Engineering a nanobody against a ribbon-helix-helix antitoxin

The starting design is a nanobody that lies across the strands of its target, a ribbon-helix-helix domain antitoxin. The structures are modeled rather than measured, so every effect on binding is a prediction.

Target: MSDHDSTLDYDENDLIDSPLSQILQEDNEQIEVLIYRLPDSDWTLEVVNQNGTSTVWDETFPSDQEALSVALDGIKAAGGIQAFSELSDLEAKNNIFPESLTRH

Starting nanobody: EVQLVESGGGLVKPGGSLRLSCAASGFSITGYSLAWFRQAPGKEREFVSAIYVTRRIRYADSVKGRFTISRDNAKNSLYLQMNSLRAEDTAVYYCAARNFYSTGVGYDYWGQGTLVTVSS

Structure prediction before any mutation:
Amino acid sequence: MSDHDSTLDYDENDLIDSPLSQILQEDNEQIEVLIYRLPDSDWTLEVVNQNGTSTVWDETFPSDQEALSVALDGIKAAGGIQAFSELSDLEAKNNIFPESLTRH
Amino acid sequence: EVQLVESGGGLVKPGGSLRLSCAASGFSITGYSLAWFRQAPGKEREFVSAIYVTRRIRYADSVKGRFTISRDNAKNSLYLQMNSLRAEDTAVYYCAARNFYSTGVGYDYWGQGTLVTVSS
């Protein structure tokens, strides 16, 4: 029921954190998979790499198992956690250059 | 107008402490993931700590046990308590925020930064 265009108060206490949210580790590289939703929406998938770069998928998922599967598939397709993290950092570097400006 | 404004930086001796603040205006931090990053001269910006919308907290390995992140939704602010400071903590510290509904890579809002210098 939440309106994405609304500036209404959002109570983070209503957020449902999936027990599938977890830290994945390979060869001293870490990535955190965050799977969460509001009570009346599907699951949001967010991945945060070791350098703090956050990626949130445009899609939501009908189950937390599917969200996790998409995260694992994405990491595998990139060539592992390090490769996924490098790609994410490259995209973020183009978007988060040190700057005092706020988003418009 | 939406802004994040860091404060609390300064000059401190090794082993000392500082507390950084990040005040948000023009939006409520409720429903945001919040993070601290830092950038030393000539180096890439690096992650320090975050509190996600799920309330999970993460620290970079280099600061675990020394830094504590916290948020106060009533004051619309994010904080970083920095203890046992070292020369390598010298950097400009930035706060960043990402809304629950935001998608893609990166954060929605960034502050201008506050300088922390750790020197004898």
């Amino acid at each position: 029921m939440s309106d994405h265009d609304s500036t209404l108060d959002y109570d983070e206490n209503d957020l449902i954190d999936s027990p599938l949210s977890q830290i994945l580790q390979e060869d001293n590289e870490q990535i955190e998979v965050l799977i969460y939703r509001l009570p009346d929406s599907d699951w949001t998938l967010e991945v945060v790499n070791q350098n703090g770069t956050s990626t949130v998928w445009d899609e939501t998922f009908p189950s937390d198992q599917e969200a996790l599967s998409v995260a694992l598939d994405g990491i595998k397709a990139a060539g592992g956690i390090q490769a996924f993290s490098e790609l994410s950092d490259l995209e973020a570097k183009n978007n988060i250059f040190p700057e005092s400006l706020t988003r418009h | 107008e939406v802004q994040l404004v860091e404060s609390g930086g300064g000059l401190v001796k090794p082993g000392g402490s500082l507390r950084l603040s990040c005040a948000a205006s023009g939006f409520s931090i409720t429903g945001y993931s919040l993070a601290w990053f830092r950038q030393a001269p000539g180096k890439e910006r690096e992650f320090v700590s975050a509190i996600y919308v799920t309330r999970r907290i993460r620290y970079a390995d280099s600061v675990k046990g020394r830094f504590t992140i916290s948020r106060d939704n009533a004051k619309n602010s994010l904080y970083l308590q920095m203890n046992s400071l070292r020369a390598e903590d010298t950097a400009v510290y930035y706060c960043a925020a990402r809304n629950f509904y935001s998608t893609g890579v990166g954060y929605d809002y960034w502050g201008q930064g506050t300088l922390v210098t750790v020197s004898s």

Numbering is sequential along each chain and follows no antibody scheme. In the binder's CDR3 loop, Gly104 and Gly106 form backbone hydrogen bonds with target Val56 and Ser54. CDR2 covers target Leu15, Leu34 and Tyr36, while the framework rests against target Asn51 and Gly52. Each design mutates the best binder so far, the incumbent.

The first design combines S33R and F100V. Ser33 grazes target Glu46, while Phe100 lies against target Tyr10, Leu15, Tyr36 and Leu38. In silico, the pair should lower affinity sharply. No reliable pose emerges, so lost hydrophobic contact and crowding by arginine are only possible causes.

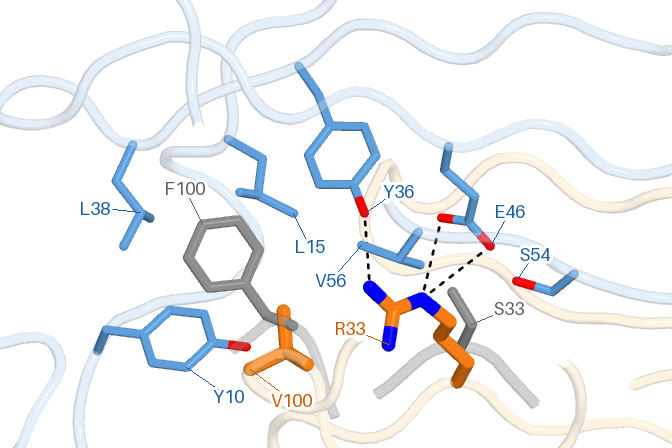
F100V and S33R near target Tyr10, Tyr36 and Glu46, with old side chains gray, new ones orange and target residues blue. Dashes in these pictures mark polar contacts in a single prediction; a bond that most other predictions lack is treated as absent in the text.

Y101A and D108T replace residues that only brush target Leu38 and Arg103, respectively. Predicted binding is severely impaired. The binder has no dependable placement, and such faint original contacts do not explain the loss.

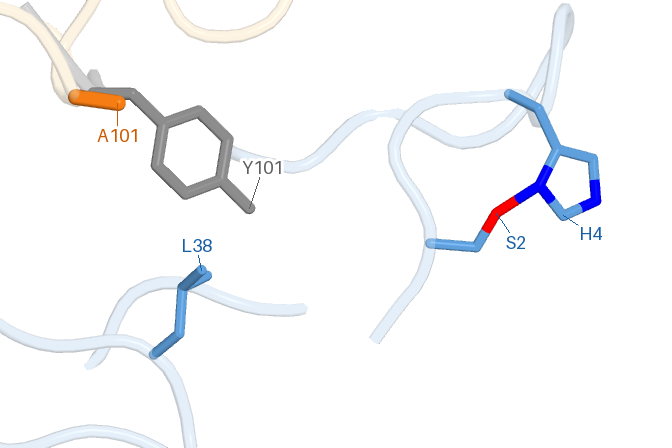
Y101A near target Ser2, His4 and Leu38.

R56Y, G104R and Y109R alter, in order, a salt bridge to target Asp17, the residue paired with target Val56, and a contact with target Arg103. Relative to the incumbent, they greatly lower computed affinity. The pose is uncertain, but losing the charge pair or crowding the paired backbones could be responsible.

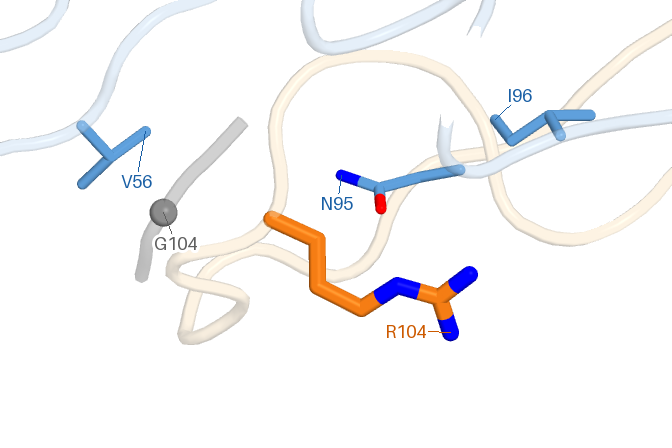
G104R near target Val56, Asn95 and Ile96.

Next come Y52H, Y101F and S102R. Tyr52 rests on target Leu34 and Val48, while Tyr101 and Ser102 skim target Leu38 and Val56. Swapping these in is expected to make a stronger binder, and this design becomes the incumbent. His52 lies against target Leu34 and Tyr36 and hydrogen-bonds to Glu46, Phe101 meets target Tyr10 and Leu38, and Arg102 remains marginal. A polar partner for the acid and better hydrophobic packing may both contribute.

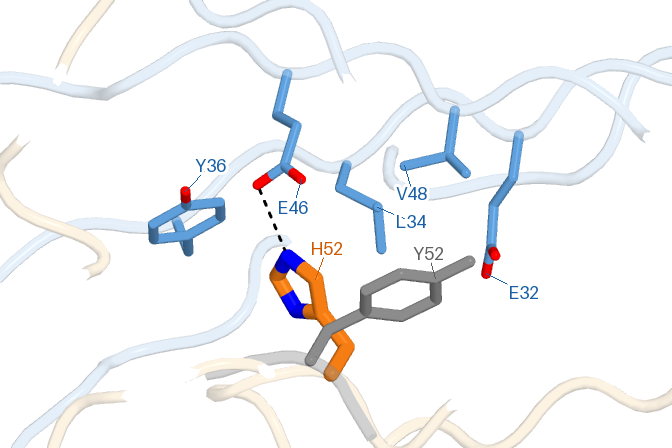
Y52H among target Leu34, Tyr36, Glu46 and Val48.

H52W replaces that histidine, and R58I removes an arginine that pairs with target Glu32 and bonds to the backbone of Asn49. Together they push predicted binding far downward. No credible complex results. Tryptophan may be too large for the site, and isoleucine cannot supply arginine's polar bonds.

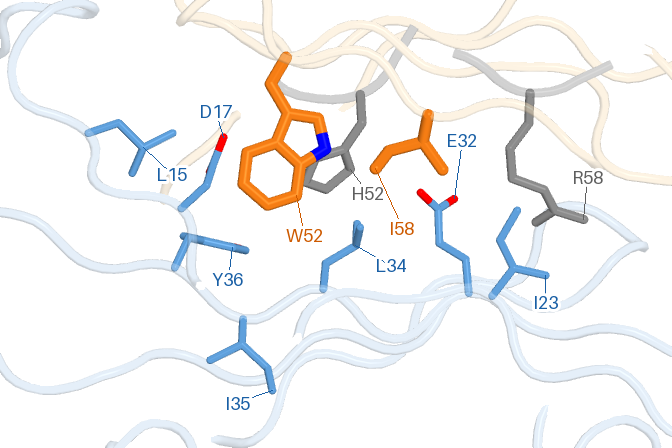
H52W and R58I near target Glu32, Leu34 and Tyr36.

R102Q and T103K change neighbors in CDR3. Arg102 hardly reaches target Val56, whereas Thr103 lies along target Val56, Trp57 and Asp58, hydrogen-bonding to the last. The variant shows essentially no change in computed affinity and is not kept. Gln102 stays peripheral and Lys103 bonds to the backbone of target Asp58, suggesting that threonine's wider packing is dispensable.

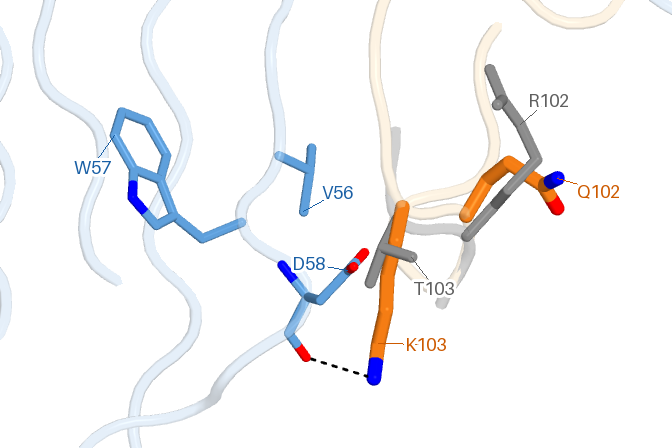
T103K and R102Q beside target Val56, Trp57 and Asp58.

The next design carries G31F, R98L and T103S. The Gly31 backbone bonds to target Glu12, Arg98 bonds to target Ser54 and touches Val56, and Thr103 bonds to target Asp58. In silico, the set should lower affinity. Phe31 gains packing around target Tyr10 and Ser103 retains the bond, but Leu98 makes little contact, binder Arg71 loses its salt bridge to target Glu12, and binder Phe100 and Phe101 leave Tyr10. Removing Arg98 is a plausible cause, though it is not isolated.

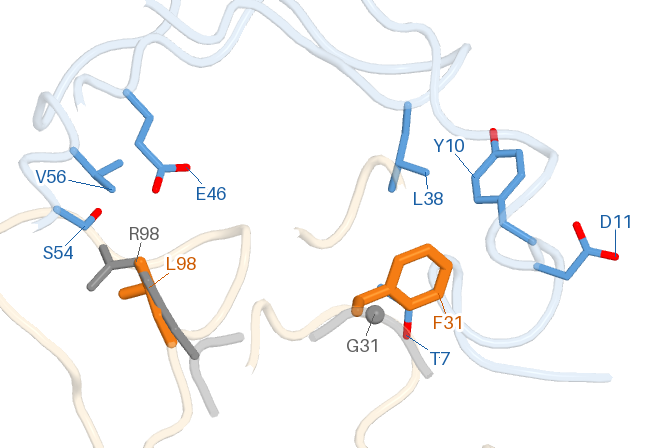
G31F and R98L with target Tyr10, Asp11, Ser54 and Val56.

R55N and G104I replace an arginine bonded to target Asn13 and the glycine paired with target Val56. Modeled binding is badly impaired, with no trustworthy pose. A branched side chain may obstruct the close approach of the two backbones.

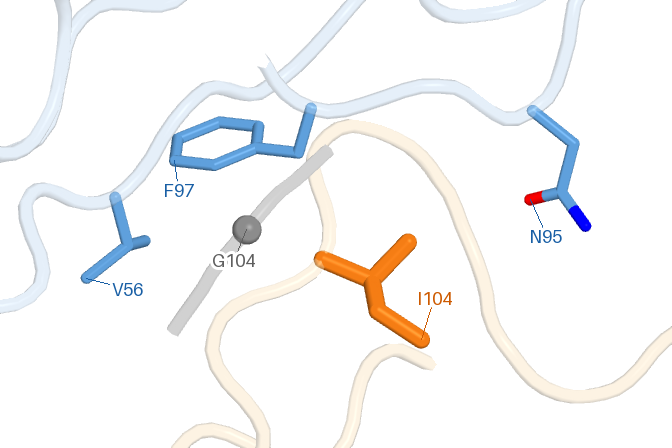
G104I, laid onto the incumbent's pose, near target Val56, Asn95 and Phe97.

R98L returns with Y107T. Arg98 bonds to target Ser54, and Tyr107 now only grazes target Gly52. With the incumbent as the baseline, the pair lowers predicted affinity steeply. The placement is unresolved, although a second loss involving Leu98 hints that the long, polar arginine matters.

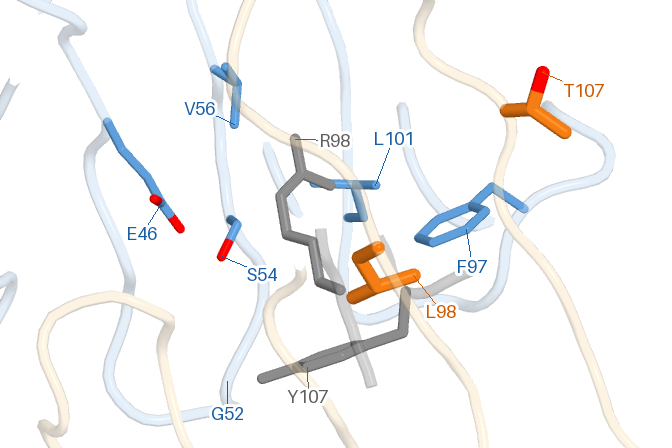
R98L and Y107T near target Glu46, Gly52, Ser54 and Val56.

H52Y, R56Y and T103I replace the polar partners of target Glu46, Asp17 and Asp58, respectively. Swapping them in is expected to leave a much weaker binder. No convincing pose is found, perhaps because contacts with three acidic residues are disturbed at once.

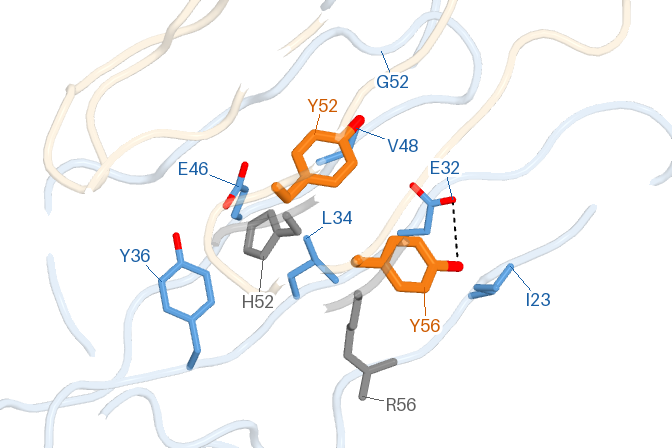
H52Y and R56Y near target Glu32, Leu34, Tyr36 and Glu46.

G31F is now paired with F100L. Gly31 bonds through its backbone to target Glu12, and Phe100 spans target Tyr10, Leu15, Tyr36 and Leu38. The pair pushes predicted binding upward, and both mutations enter the incumbent. Phe31 covers target Tyr10, Asp11 and Glu12, Leu100 keeps only target Tyr36, and binder Arg55 replaces Arg71 as the salt-bridge partner of Glu12. The smaller leucine may leave room for the new ring to engage this target loop.

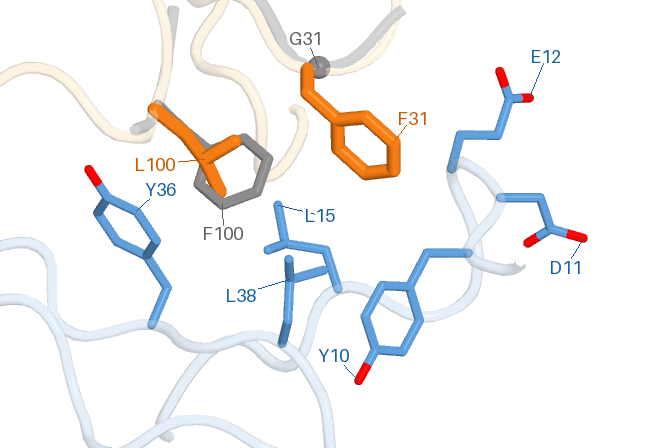
F100L and G31F among target Tyr10, Asp11, Glu12 and Tyr36.

R56K, R58F and G106Y follow. The two arginines form salt bridges with target Asp17 and Glu32, and Gly106 pairs with target Ser54. The variant's computed affinity is about the same, so the incumbent stays. Lys56 takes over target Glu32, Phe58 rests on target Glu32, Leu34 and Val48, and Tyr106 bonds to target Asn95. These contacts apparently offset those given up.

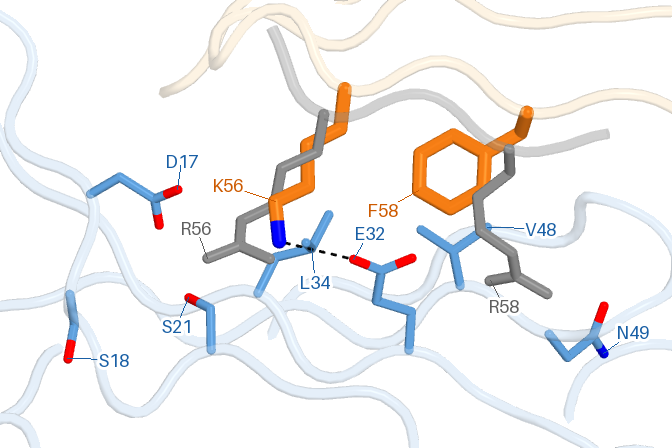
R58F and R56K near target Asp17, Glu32, Leu34 and Val48.

R56Y, R98H and G104Y change the partners of target Asp17, Ser54 and Val56. In silico, they should reduce affinity greatly. There is no reliable structure to inspect, but lost positive charge and added bulk at the paired backbones are both candidate causes.

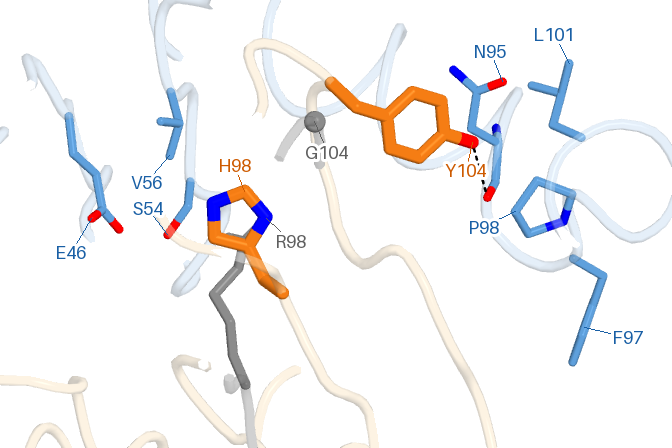
G104Y and R98H near target Glu46, Ser54, Val56 and Phe97.

R98Y and R102Q remove one arginine bonded to target Ser54 and another that now leans on target Phe97. Predicted binding is heavily impaired, and the pose is indeterminate. Because R102Q is tolerated in an earlier design, suspicion falls mainly on R98Y.

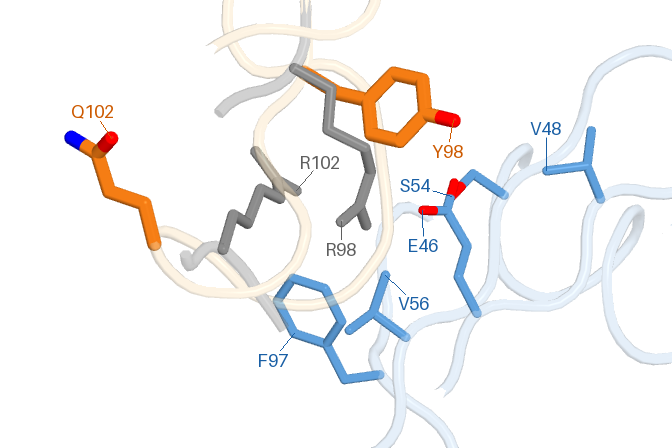
R98Y and R102Q, laid onto the incumbent's pose, near target Ser54, Val56 and Phe97.

T30S and V105S shorten two side chains. Thr30 touches target Glu12, while Val105 sits between target Thr55 and the helical Glu91 and Ala92. Against the incumbent, the pair lowers modeled affinity. Ser105 keeps the helix contacts and hydrogen-bonds to target Thr55, but Ser30 scarcely reaches Glu12, and binder Arg55 loses its salt bridge there. The new hydrogen bond seems not to repay the lost contacts.

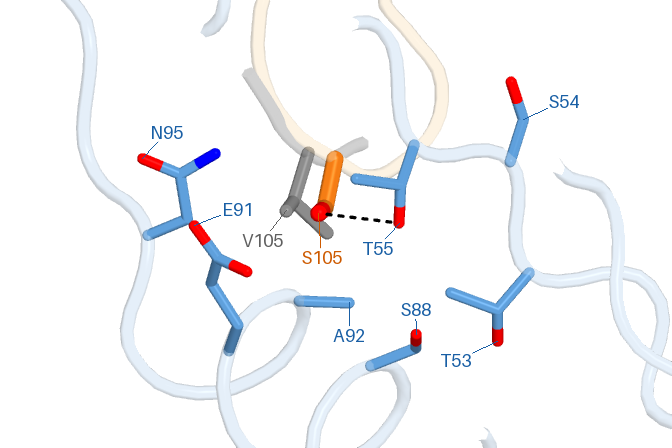
V105S among target Thr55, Glu91 and Ala92.

V105P and G106P replace that same valine and the glycine paired with target Ser54. Swapping in both prolines should leave a far weaker binder in the model. Pro105 only skims target Asn95, Pro106 meets target Ala92, and the backbone bonds to target Ser54 and Val56 both vanish. Proline lacks an amide hydrogen and restricts the backbone, which probably prevents strand pairing.

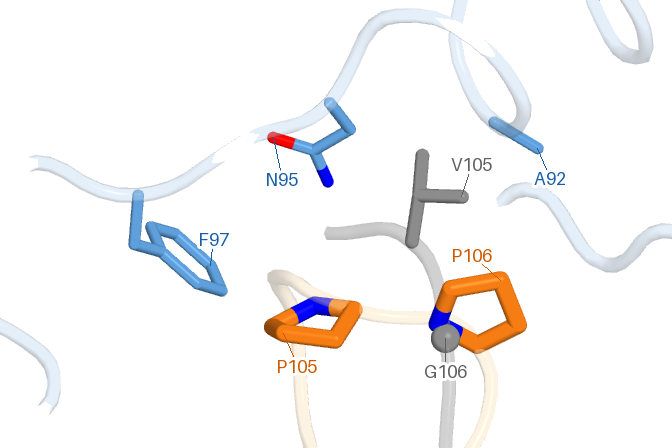
V105P and G106P near target Ala92, Asn95 and Phe97, with the incumbent laid onto the new pose.

R102H and G104T alter the contact with target Phe97 and the residue paired with target Val56. They drive predicted binding sharply downward. Both new residues merely brush Val56, the backbone bond is gone, and binder Val105 leaves target Thr55. This suggests that even a modest side chain at position 104 displaces the loop, although R102H may contribute.

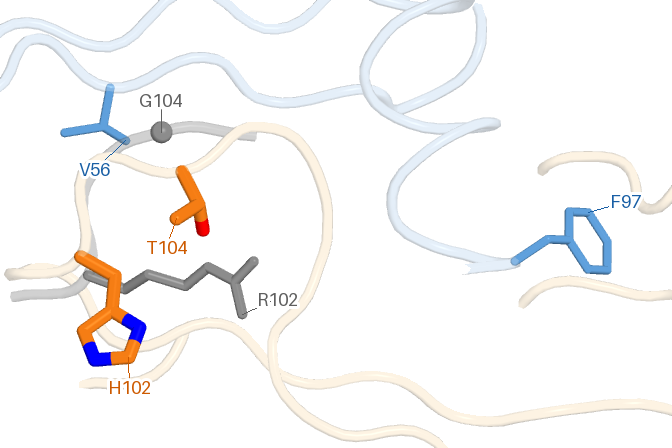
G104T and R102H beside target Val56 and Phe97.

Another design combines T54R, R56A and G106Q. Thr54 nestles against target Leu15, Asp17 and Tyr36, Arg56 pairs with that aspartate, and Gly106 bonds to target Ser54. The variant shows a large loss in computed affinity and has no settled pose. Arginine may overfill the threonine's site, while alanine cannot form a salt bridge.

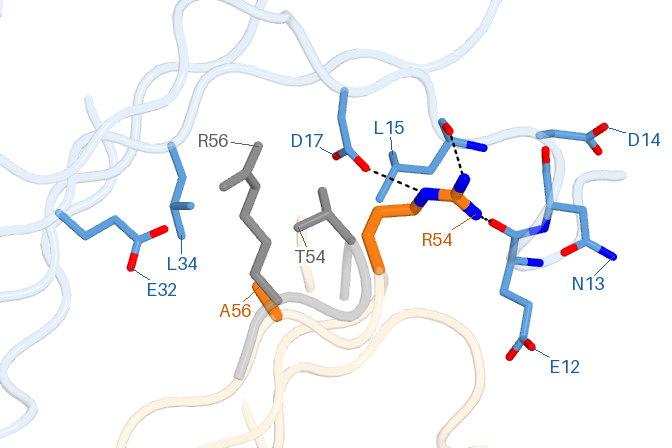
T54R and R56A near target Leu15, Asp17 and Glu32.

L100I and T103S modify a leucine resting on target Tyr36 and a threonine lying along target Val56 to Asp58. In silico, they should raise affinity, and the design becomes the incumbent. Ile100 contacts both Leu15 and Tyr36 of the target and bonds to Tyr36 through its own backbone, while Ser103 keeps the Asp58 bond. Binder Thr30, Phe31 and Val53 gain contacts, although Arg55 loses its salt bridge. Isoleucine's branching may fit the patch better, but neither mutation is tested alone.

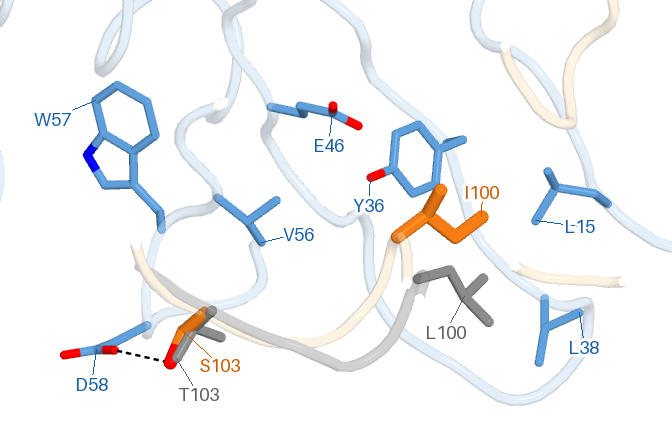
L100I and T103S with target Leu15, Tyr36 and Asp58.

This design is the best overall. It carries G31F, Y52H, F100I, Y101F, S102R and T103S, has a confidently modeled interface, and is predicted to bind far better than the start.

Final nanobody: EVQLVESGGGLVKPGGSLRLSCAASGFSITFYSLAWFRQAPGKEREFVSAIHVTRRIRYADSVKGRFTISRDNAKNSLYLQMNSLRAEDTAVYYCAARNIFRSGVGYDYWGQGTLVTVSS

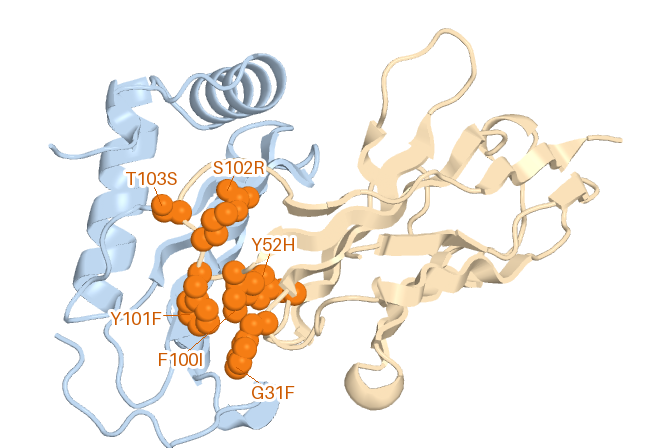
The final complex, with the target pale blue, the binder pale orange and side chains that differ from the start as orange spheres.

Since mutations always come in groups, preferences at single positions are inferences. The predictions favor a CDR3 that pairs with the target strand at Ser54 and Val56, with glycine at binder position 104, valine at 105 and arginine nearby at 98. Over target Tyr10, Leu15, Tyr36 and Leu38, they favor phenylalanines at binder positions 31 and 101 together with isoleucine at 100. The target's acids appear to want polar partners: binder His52 for Glu46, a positive residue at 56 for Asp17 or Glu32, and a hydrogen-bond donor at 103 for Asp58. The predictions disfavor designs that add a side chain at 104, put prolines at 105 and 106, replace Arg98 or remove the charge at 56.